The target is an S1 motif domain-containing protein from Actinomycetes, and the sequence used here may be one domain of it. S1 domains are best known for binding RNA.

Target sequence: MSTWDEFVAGHAVGDVVTARVEKVVPFGALLTVDAGFPGLLPGAGALEVGTHVPVRIAEFDADAQRMRFATA

The binder is a minibinder of 88 residues.

Starting design: SNNKNMFMVEVISFKEKEDGKELKAVIKIMGLTIPVFVKLEGDKYIANFIVEGEVVTHEIPKDKGERFREALKTRKYIPLEELAELLN

Structure prediction before any mutation:
Amino acid sequence: MSTWDEFVAGHAVGDVVTARVEKVVPFGALLTVDAGFPGLLPGAGALEVGTHVPVRIAEFDADAQRMRFATA
Amino acid sequence: SNNKNMFMVEVISFKEKEDGKELKAVIKIMGLTIPVFVKLEGDKYIANFIVEGEVVTHEIPKDKGERFREALKTRKYIPLEELAELLN
């Protein structure tokens, strides 16, 4: 498991990463990247919990060590 | 800590009709503002979420819909996980 700083140093907004679907709501999905940091993918109602899917990093929130994703 | 990484949904505004059968709210999460329009139709609530310009329609059983409405009406912040349980 890398630290948040190591993870962010290795990535940029626009990068496509693989993340595991943790939970789904009508307005999006909560996902976790392999490094253990969470993110929100808005509008992704068809995803299945427990699957790994490609997502694009749209924003880093360094204070909360989380991301906003977009469709890849 | 889970609290540091927890996603919170902020309730920006809430308004409901006098008969309690329709409501309008605005929620915010991760900088996204999401208008929500909910109406009671028979024994279920129909919720329309406007997510980045697209309408996402979701049906909520009446008992969970009542809890969803109450949460939007009375709380400023709702953990995303709690909303996920109410909306599934």

The starting design lays one face of its strands, its first helix and the end of its third helix across the target. Three regions of contact stand out. In the first, binder Phe7, in a loop, rests against target Leu30, Pro38, Gly39, Leu40 and Arg66, while Asn5 and Met6 in helix 1 add hydrogen bonds nearby. In the second, Ile27, Ile34, Phe49, Val51 and Leu80 gather around target Phe27, with Leu87 close by on Pro26. In the third, Met30, in a loop, lies along target Leu40, Arg66, Met67 and Arg68, and Leu32 covers Pro42. The target surface is therefore mixed: greasy patches sit beside the positive charges of Lys23, Arg66 and Arg68 and the negative charges of Glu22, Glu59 and Asp61.

Each step below makes its edits on the best design so far, called the reference, which at first is the starting design. Structures and verdicts on binding alike are computed; nothing here was measured.

## Step 1: phenylalanine 7 to leucine, leucine 83 to phenylalanine

The first edit is in the loop after helix 1, the second in helix 3. Together they are predicted to be deleterious, and the reference stays as it is. Phe7 touches five target residues; Leu7 keeps only Leu30 and Arg66. At the other site, Phe83 gains firm contact with target Phe27, which Leu83 only grazes. A likely reason for the net loss is that leucine, smaller and without an aromatic ring, covers less of the surface under position 7.

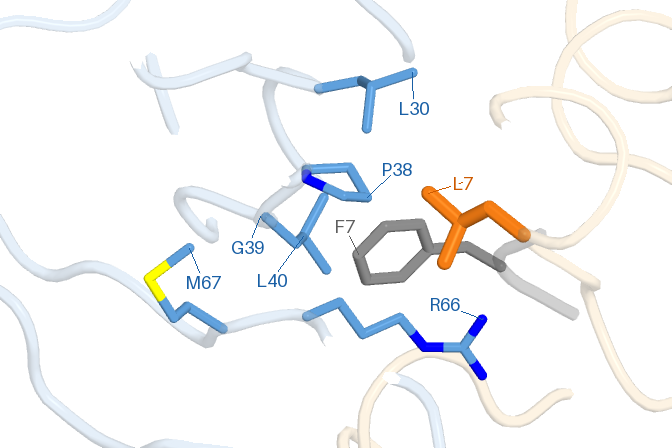
Phenylalanine 7 to leucine, with the old side chain in gray, the new one in orange and target Leu30, Pro38, Gly39, Leu40, Arg66 and Met67 in blue. Dashes in these pictures mark polar contacts in a single prediction; the discussion ignores those that don't recur across predictions.

## Step 2: asparagine 5 to tyrosine, glutamate 81 to alanine

One edit is in helix 1, the other in helix 3. The pair is predicted to be neutral, and the reference is kept. Asn5 lies against target Pro38, and its side chain hydrogen-bonds to the backbone of Ala64 and Gln65. Tyr5 gives all of that up for light touches on Glu22 and Leu30. Ala81 still meets target Lys23, as Glu81 does, though without the negative charge. The contacts alone do not explain why losing Asn5's hydrogen bonds costs nothing overall.

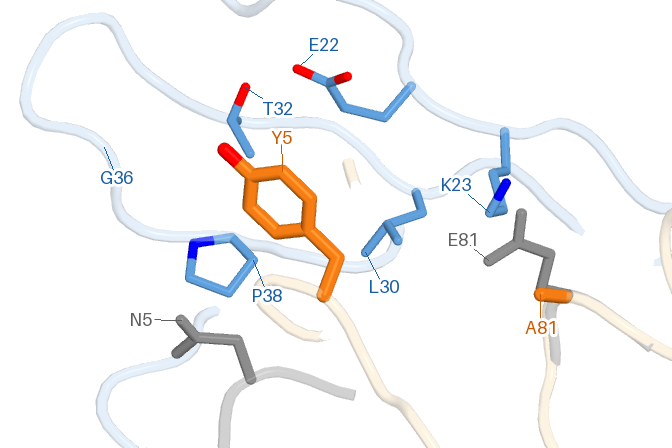
Asparagine 5 to tyrosine and glutamate 81 to alanine, with the old binder laid onto the new pose and target Glu22, Lys23, Leu30, Thr32, Gly36 and Pro38 shown.

## Step 3: phenylalanine 7 to glycine, methionine 30 to isoleucine

Both edits are in loops that meet the target near Arg66. Predicted affinity falls, so the reference does not change. Gly7 has no side chain to offer and only brushes Arg66. Ile30 holds Leu40, Arg66 and Met67 and adds Gly39, but loses Arg68. The whole pose also shifts, and Asn5 moves off Pro38. The emptied position 7 is a plausible cause, although the shift and the second edit blur the picture.

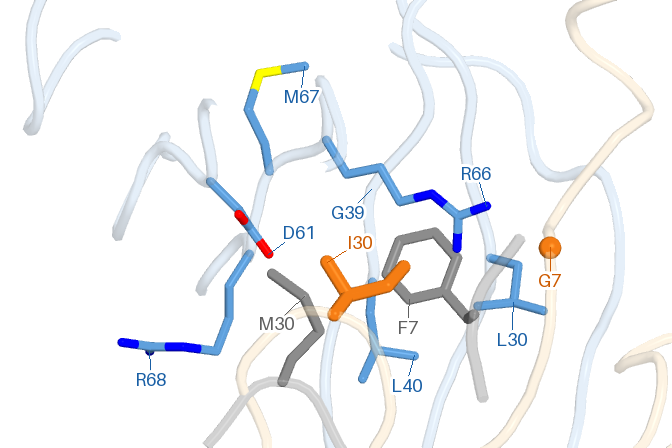
Methionine 30 to isoleucine and phenylalanine 7 to glycine, beside target Leu30, Gly39, Leu40, Asp61, Arg66, Met67 and Arg68.

## Step 4: isoleucine 27 to alanine, glutamate 52 to proline

Position 27 is in strand 2, and position 52 is in the loop after strand 4. The modelled interface deteriorates, and the edits are dropped. Ile27 sits against target Phe27, whereas Ala27 has no lasting contact with the target. Residue 52 grazes Pro42 both before and after. Alanine is probably too short to fill the space beside the phenylalanine ring, though a cost from the new proline cannot be ruled out.

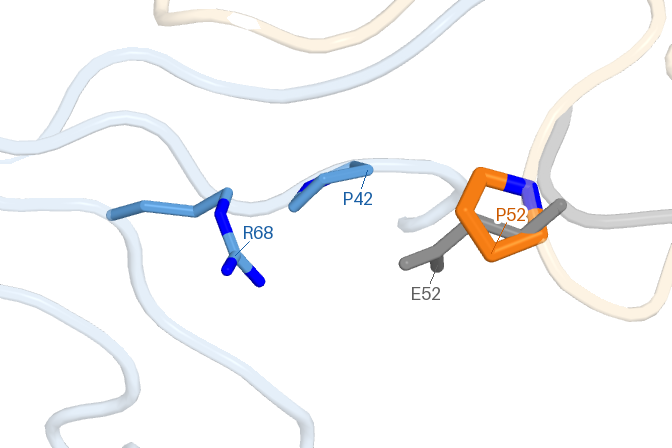
Glutamate 52 to proline, with target Pro42 and Arg68.

## Step 5: isoleucine 27 to valine, alanine 84 to arginine

Here a milder change in strand 2 is joined by a large, charged residue in helix 3. The pair is predicted to be harmful, and the reference stands. Val27, only one carbon shorter than isoleucine, still loses its hold on target Phe27. Arg84 reaches Lys23 and Val25, where Ala84 makes only light contact, but this brings two positive charges together. That repulsion may contribute to the loss; the step does not separate it from the effect of the valine.

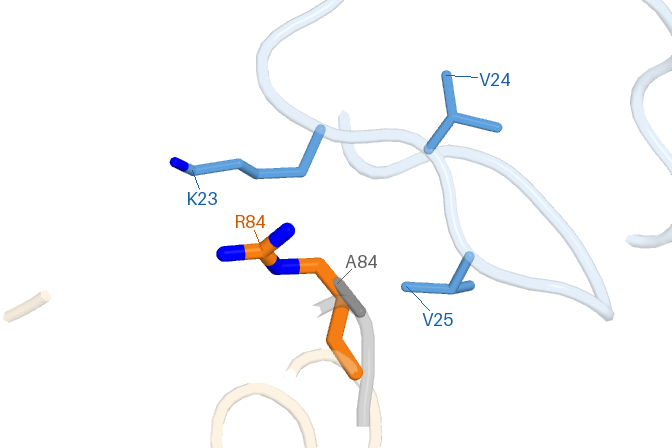
Alanine 84 to arginine, near target Lys23, Val24 and Val25.

## Step 6: phenylalanine 7 to tyrosine, leucine 80 to alanine

These edits touch the position 7 loop and helix 3. Together they are predicted to be neutral, and the reference is retained. Tyr7 keeps Leu30, Pro38, Gly39 and Arg66, lets go of Leu40, and gains a side-chain hydrogen bond to the backbone of Gly39. Ala80 only skims Val25 and Phe27, which Leu80 covers firmly. Tyrosine probably serves at position 7 because it keeps the aromatic ring. Whether it offsets a loss at position 80 remains open.

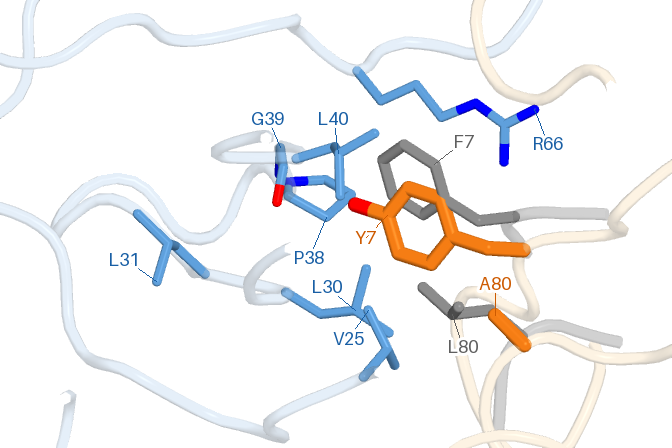
Phenylalanine 7 to tyrosine and leucine 80 to alanine, with target Val25, Leu30, Leu31, Pro38, Gly39, Leu40 and Arg66.

## Step 7: leucine 32 to alanine, valine 56 to glutamate

Two strand residues change, one in strand 3 and one in strand 5. The result is a fall in predicted affinity, and neither edit is carried forward. Leu32 covers target Pro42; Ala32 misses it and merely touches Leu40 and Arg68. Val56 rests on Pro26, while Glu56 is left with a faint contact there. Both sites exchange greasy contact with a proline for something weaker, which probably accounts for the drop without showing which site matters more.

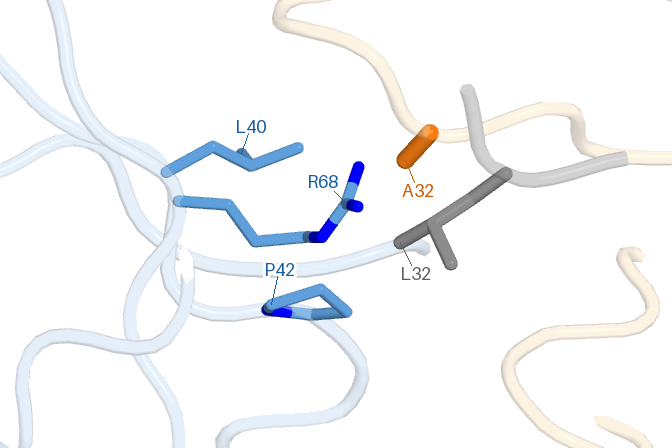
Leucine 32 to alanine, with target Leu40, Pro42 and Arg68.

## Step 8: valine 9 to alanine, leucine 87 to glutamate

Position 9 is in strand 1, and position 87 lies near the end of helix 3. The pair is predicted to be deleterious, leaving the reference unchanged. Val9 has only a slight touch on target Phe27, and Ala9 has none that lasts. Glu87 leaves Pro26 for Val24 and Val25, and the pose shifts. A charged side chain is a poor match for these greasy neighbors, a likely part of the cost.

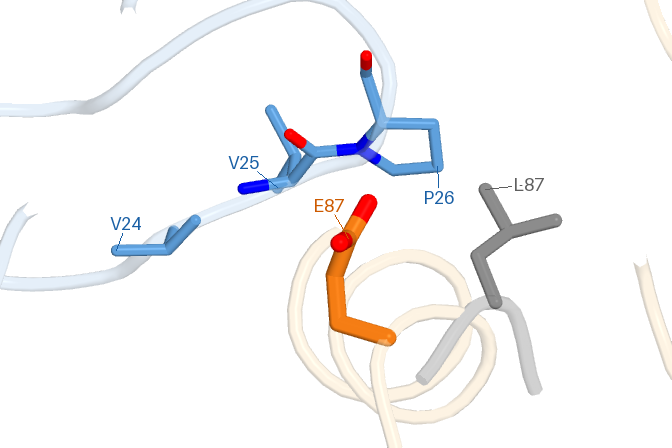
Leucine 87 to glutamate, with the old binder laid onto the new pose and target Val24, Val25 and Pro26 shown.

## Step 9: asparagine 3 to isoleucine, leucine 87 to phenylalanine

The edits are at the start of helix 1 and near the end of helix 3. The modelled interface improves, and the design with Ile3 and Phe87 becomes the new reference. Ile3, like Asn3, has no steady contact with the target. Phe87 stays on Pro26, as Leu87 did. Elsewhere, Val9 now reaches Phe27, the backbone of Met30 hydrogen-bonds to Arg68, and the His58 side chain does so to the backbone of Pro26. A broad aromatic ring suits a proline surface, which may help, but the gain belongs to the pair.

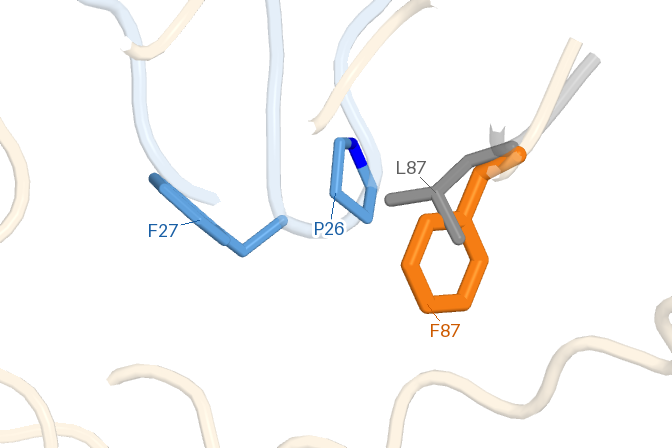
Leucine 87 to phenylalanine, beside target Pro26 and Phe27.

## Step 10: isoleucine 34 to proline, leucine 83 to arginine

One edit puts proline into strand 3, and the other puts a positive charge into helix 3. Predicted affinity falls sharply, and the reference holds. In the reference, Ile34 lies against target Phe27, and Leu83 lightly touches Pro26 and Phe27. The model cannot place the edited binder reliably, so there are no new contacts to compare. Proline lacks the backbone hydrogen that strands use for pairing, so a disturbed strand is one possible cause.

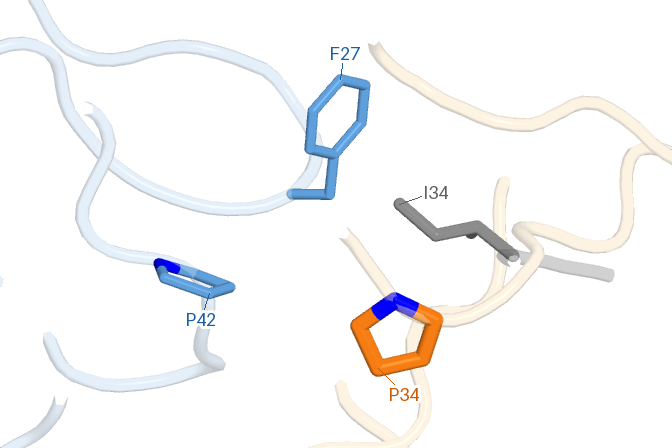
Isoleucine 34 to proline, with the variant laid onto the earlier design's pose and target Phe27 and Pro42 shown.

## Step 11: methionine 30 to tryptophan, phenylalanine 87 to serine

The position 30 loop gets a large aromatic residue, and the end of helix 3 gets a small polar one. This is predicted to be strongly deleterious, and the reference is untouched. Trp30 gains a hydrogen bond to target Glu59 and contact with Asp61, keeps Arg66, Met67 and Arg68, and loses Leu40. Ser87 leaves Pro26 for Val24 and Val25, with a side-chain hydrogen bond to the backbone of Val25. Serine is probably too small and polar to replace the phenylalanine, but tryptophan may share the blame.

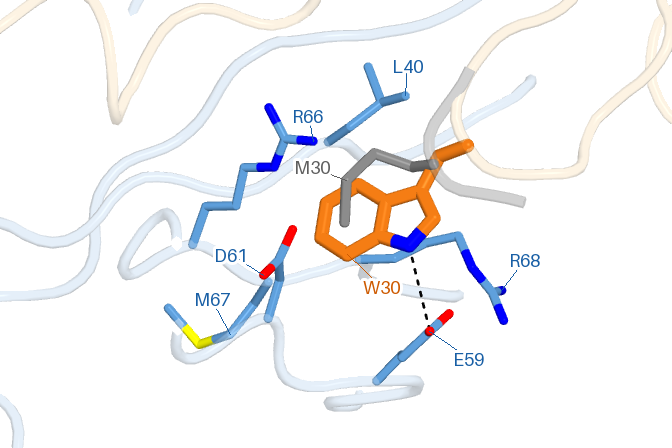
Methionine 30 to tryptophan, with target Leu40, Glu59, Asp61, Arg66, Met67 and Arg68.

## Step 12: lysine 4 to leucine, phenylalanine 7 to leucine

Both edits lie at the helix 1 end of the interface. They are predicted to be harmful together, so the reference keeps Lys4 and Phe7. Lys4 rests on target Ala64 and Gln65; Leu4 turns to Glu22 and Leu30. Leu7 now just skims Leu30 and Arg66. The pose shifts, and Asn5 loses Pro38 and its hydrogen bonds. As before, leucine at position 7 seems to give too little cover, though Leu4 may add to the harm.

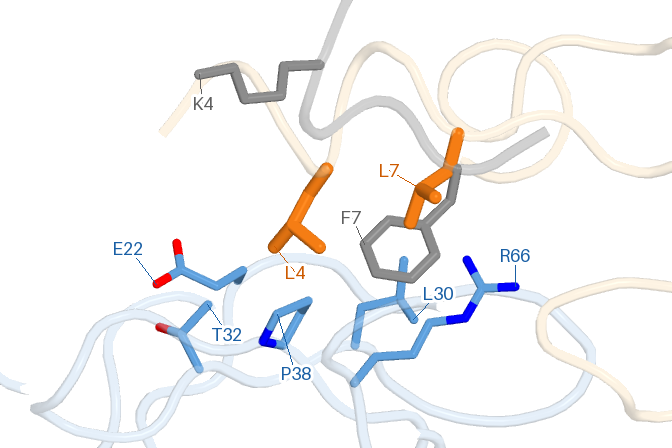
Phenylalanine 7 to leucine and lysine 4 to leucine, with the old binder laid onto the new pose and target Glu22, Leu30, Thr32, Pro38 and Arg66 shown.

## Step 13: histidine 58 to tyrosine, glutamate 85 to aspartate

These edits are in strand 5 and helix 3. The modelled interface deteriorates, and the reference remains. Tyr58 still lies against target Pro26 but loses the hydrogen bond that His58 makes to that residue's backbone. Asp85 forms a salt bridge with Lys23, which Glu85 does not. The missing hydrogen bond is a reasonable explanation, and the new salt bridge evidently does not make up the difference.

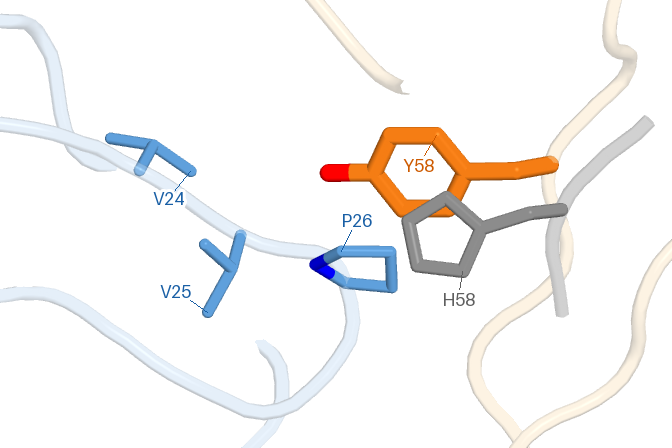
Histidine 58 to tyrosine, near target Val24, Val25 and Pro26.

## Step 14: isoleucine 27 to lysine, leucine 83 to phenylalanine

A positive charge enters strand 2, and an aromatic ring enters helix 3. Predicted affinity drops by a large margin, and both edits are set aside. Lys27 scarcely meets target Phe27, where Ile27 sits snugly. Phe83 gains Val25, Pro26 and Phe27, yet the total still falls. A charged lysine is ill suited to a greasy contact with phenylalanine, the likeliest source of the loss.

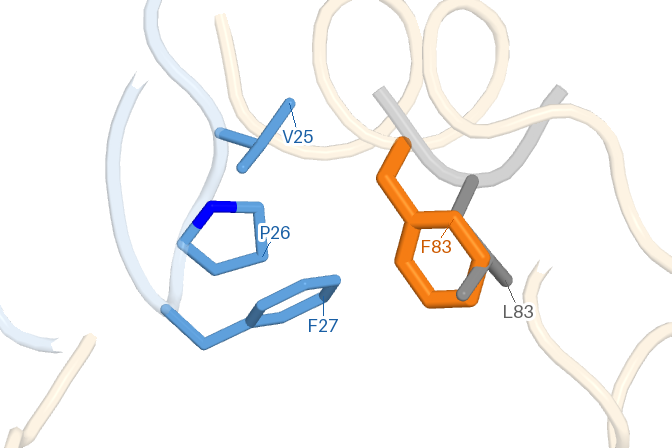
Leucine 83 to phenylalanine, with target Val25, Pro26 and Phe27.

## Step 15: lysine 4 to glutamate, methionine 30 to glutamate

Two negative charges go in, one in helix 1 and one in the position 30 loop. The edits are predicted to be helpful, and the reference now carries Glu4 and Glu30 along with Ile3 and Phe87. Glu4 leaves Ala64 and Gln65 and forms a salt bridge with target Lys23. Glu30 forms one with Arg66, keeps Leu40 and its backbone hydrogen bond to Arg68, and tolerates Asp61 nearby. Ile3 now reaches Glu22, Leu30 and Pro38, while Asn5 loses its contacts. Opposite charges attract, which probably underlies the gain, but the two sites were not tested apart.

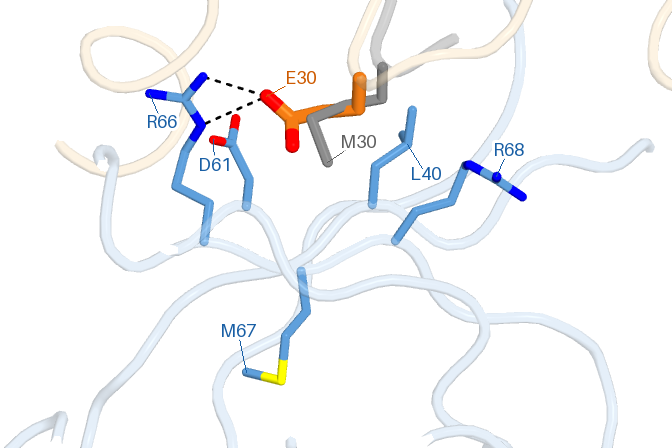
Methionine 30 to glutamate, with target Leu40, Asp61, Arg66, Met67 and Arg68.

## Step 16: isoleucine 27 to valine, glutamate 30 to arginine

Strand 2 is trimmed again while the charge at position 30 is reversed. The pair is predicted to be highly deleterious, and the reference keeps Ile27 and Glu30. Val27 again has no steady contact with target Phe27. Arg30 gains a salt bridge with Asp61 but sits near the like-charged Arg66, and the salt bridge from Glu4 to Lys23 disappears too. Repulsion from Arg66 is a plausible cause, with the valine a possible contributor.

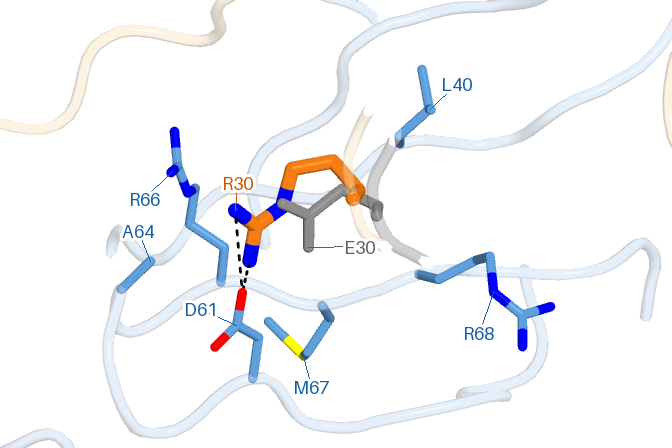
Glutamate 30 to arginine, with target Leu40, Asp61, Ala64, Arg66, Met67 and Arg68.

## Step 17: methionine 6 to glutamine, leucine 32 to tyrosine

The edits are in helix 1 and strand 3. Predicted affinity again falls a long way, and the reference is unchanged. Met6 rests on target Pro38, and its backbone hydrogen-bonds to Arg66; Gln6 keeps only a faint touch on Arg66. Tyr32 gains Leu40 and Arg68, including a hydrogen bond to Arg68, and holds Pro42. With more contact at position 32, the loss may come from polar glutamine replacing greasy methionine, though the tyrosine is not cleared.

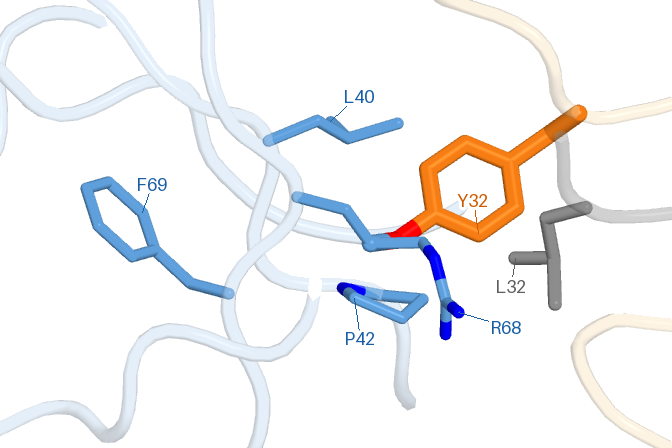
Leucine 32 to tyrosine, with target Leu40, Pro42, Arg68 and Phe69.

## Step 18: phenylalanine 7 to methionine, glutamate 52 to arginine

Both edits are in loops. They are predicted to be very harmful as a pair, and the reference stays. Met7 keeps target Leu30, Gly39 and Arg66 but loses Pro38. Arg52 still lies on Pro42 and adds a side-chain hydrogen bond to its backbone. Methionine has no aromatic ring, which may be part of the problem at position 7; the contacts do not show why the fall is so large.

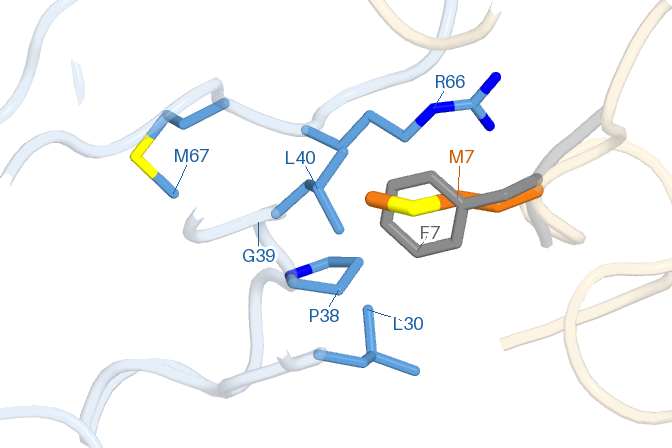
Phenylalanine 7 to methionine, with target Leu30, Pro38, Gly39, Leu40, Arg66 and Met67.

## The final design

The best design overall is the reference from step 15, with Ile3, Glu4, Glu30 and Phe87. Its predicted affinity is far higher than that of the starting design, and its interface is modelled with confidence.

Final design: SNIENMFMVEVISFKEKEDGKELKAVIKIEGLTIPVFVKLEGDKYIANFIVEGEVVTHEIPKDKGERFREALKTRKYIPLEELAELFN

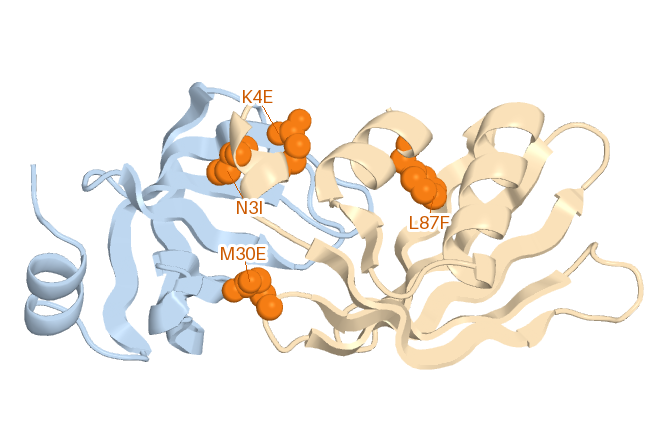
The whole final complex, with the target in pale blue, the binder in pale orange and the side chains that differ from the start as orange spheres.

## What this target wants from a binder

The predictions favor a greasy core with negative charges placed beside the target's positive ones. Because every step changed two residues, each lesson is a tendency rather than a proven single effect.

At position 7, an aromatic side chain is favored over target Leu30, Pro38, Gly39 and Arg66. Tyrosine is tolerated in its pair, while every pair with leucine, glycine or methionine does worse. At position 27, isoleucine is favored against target Phe27; alanine, valine and lysine all lose firm contact there. Position 87 calls for a broad greasy residue on Pro26, with phenylalanine favored and glutamate or serine best avoided. Leucine at position 32 and methionine at position 6 look worth keeping, and so does histidine at position 58 for its hydrogen bond to the backbone of Pro26.

For charge, glutamate is favored at position 4, facing Lys23, and at position 30, facing Arg66. Arginine at position 30 or 84 sits close to a like charge, and both pairs do worse. A salt bridge is no guarantee, as Asp85 and Arg30 show. Proline within strand 3 is also best avoided. Positions 5, 80 and 81 seem more forgiving, since the pairs that changed them are predicted to be neutral.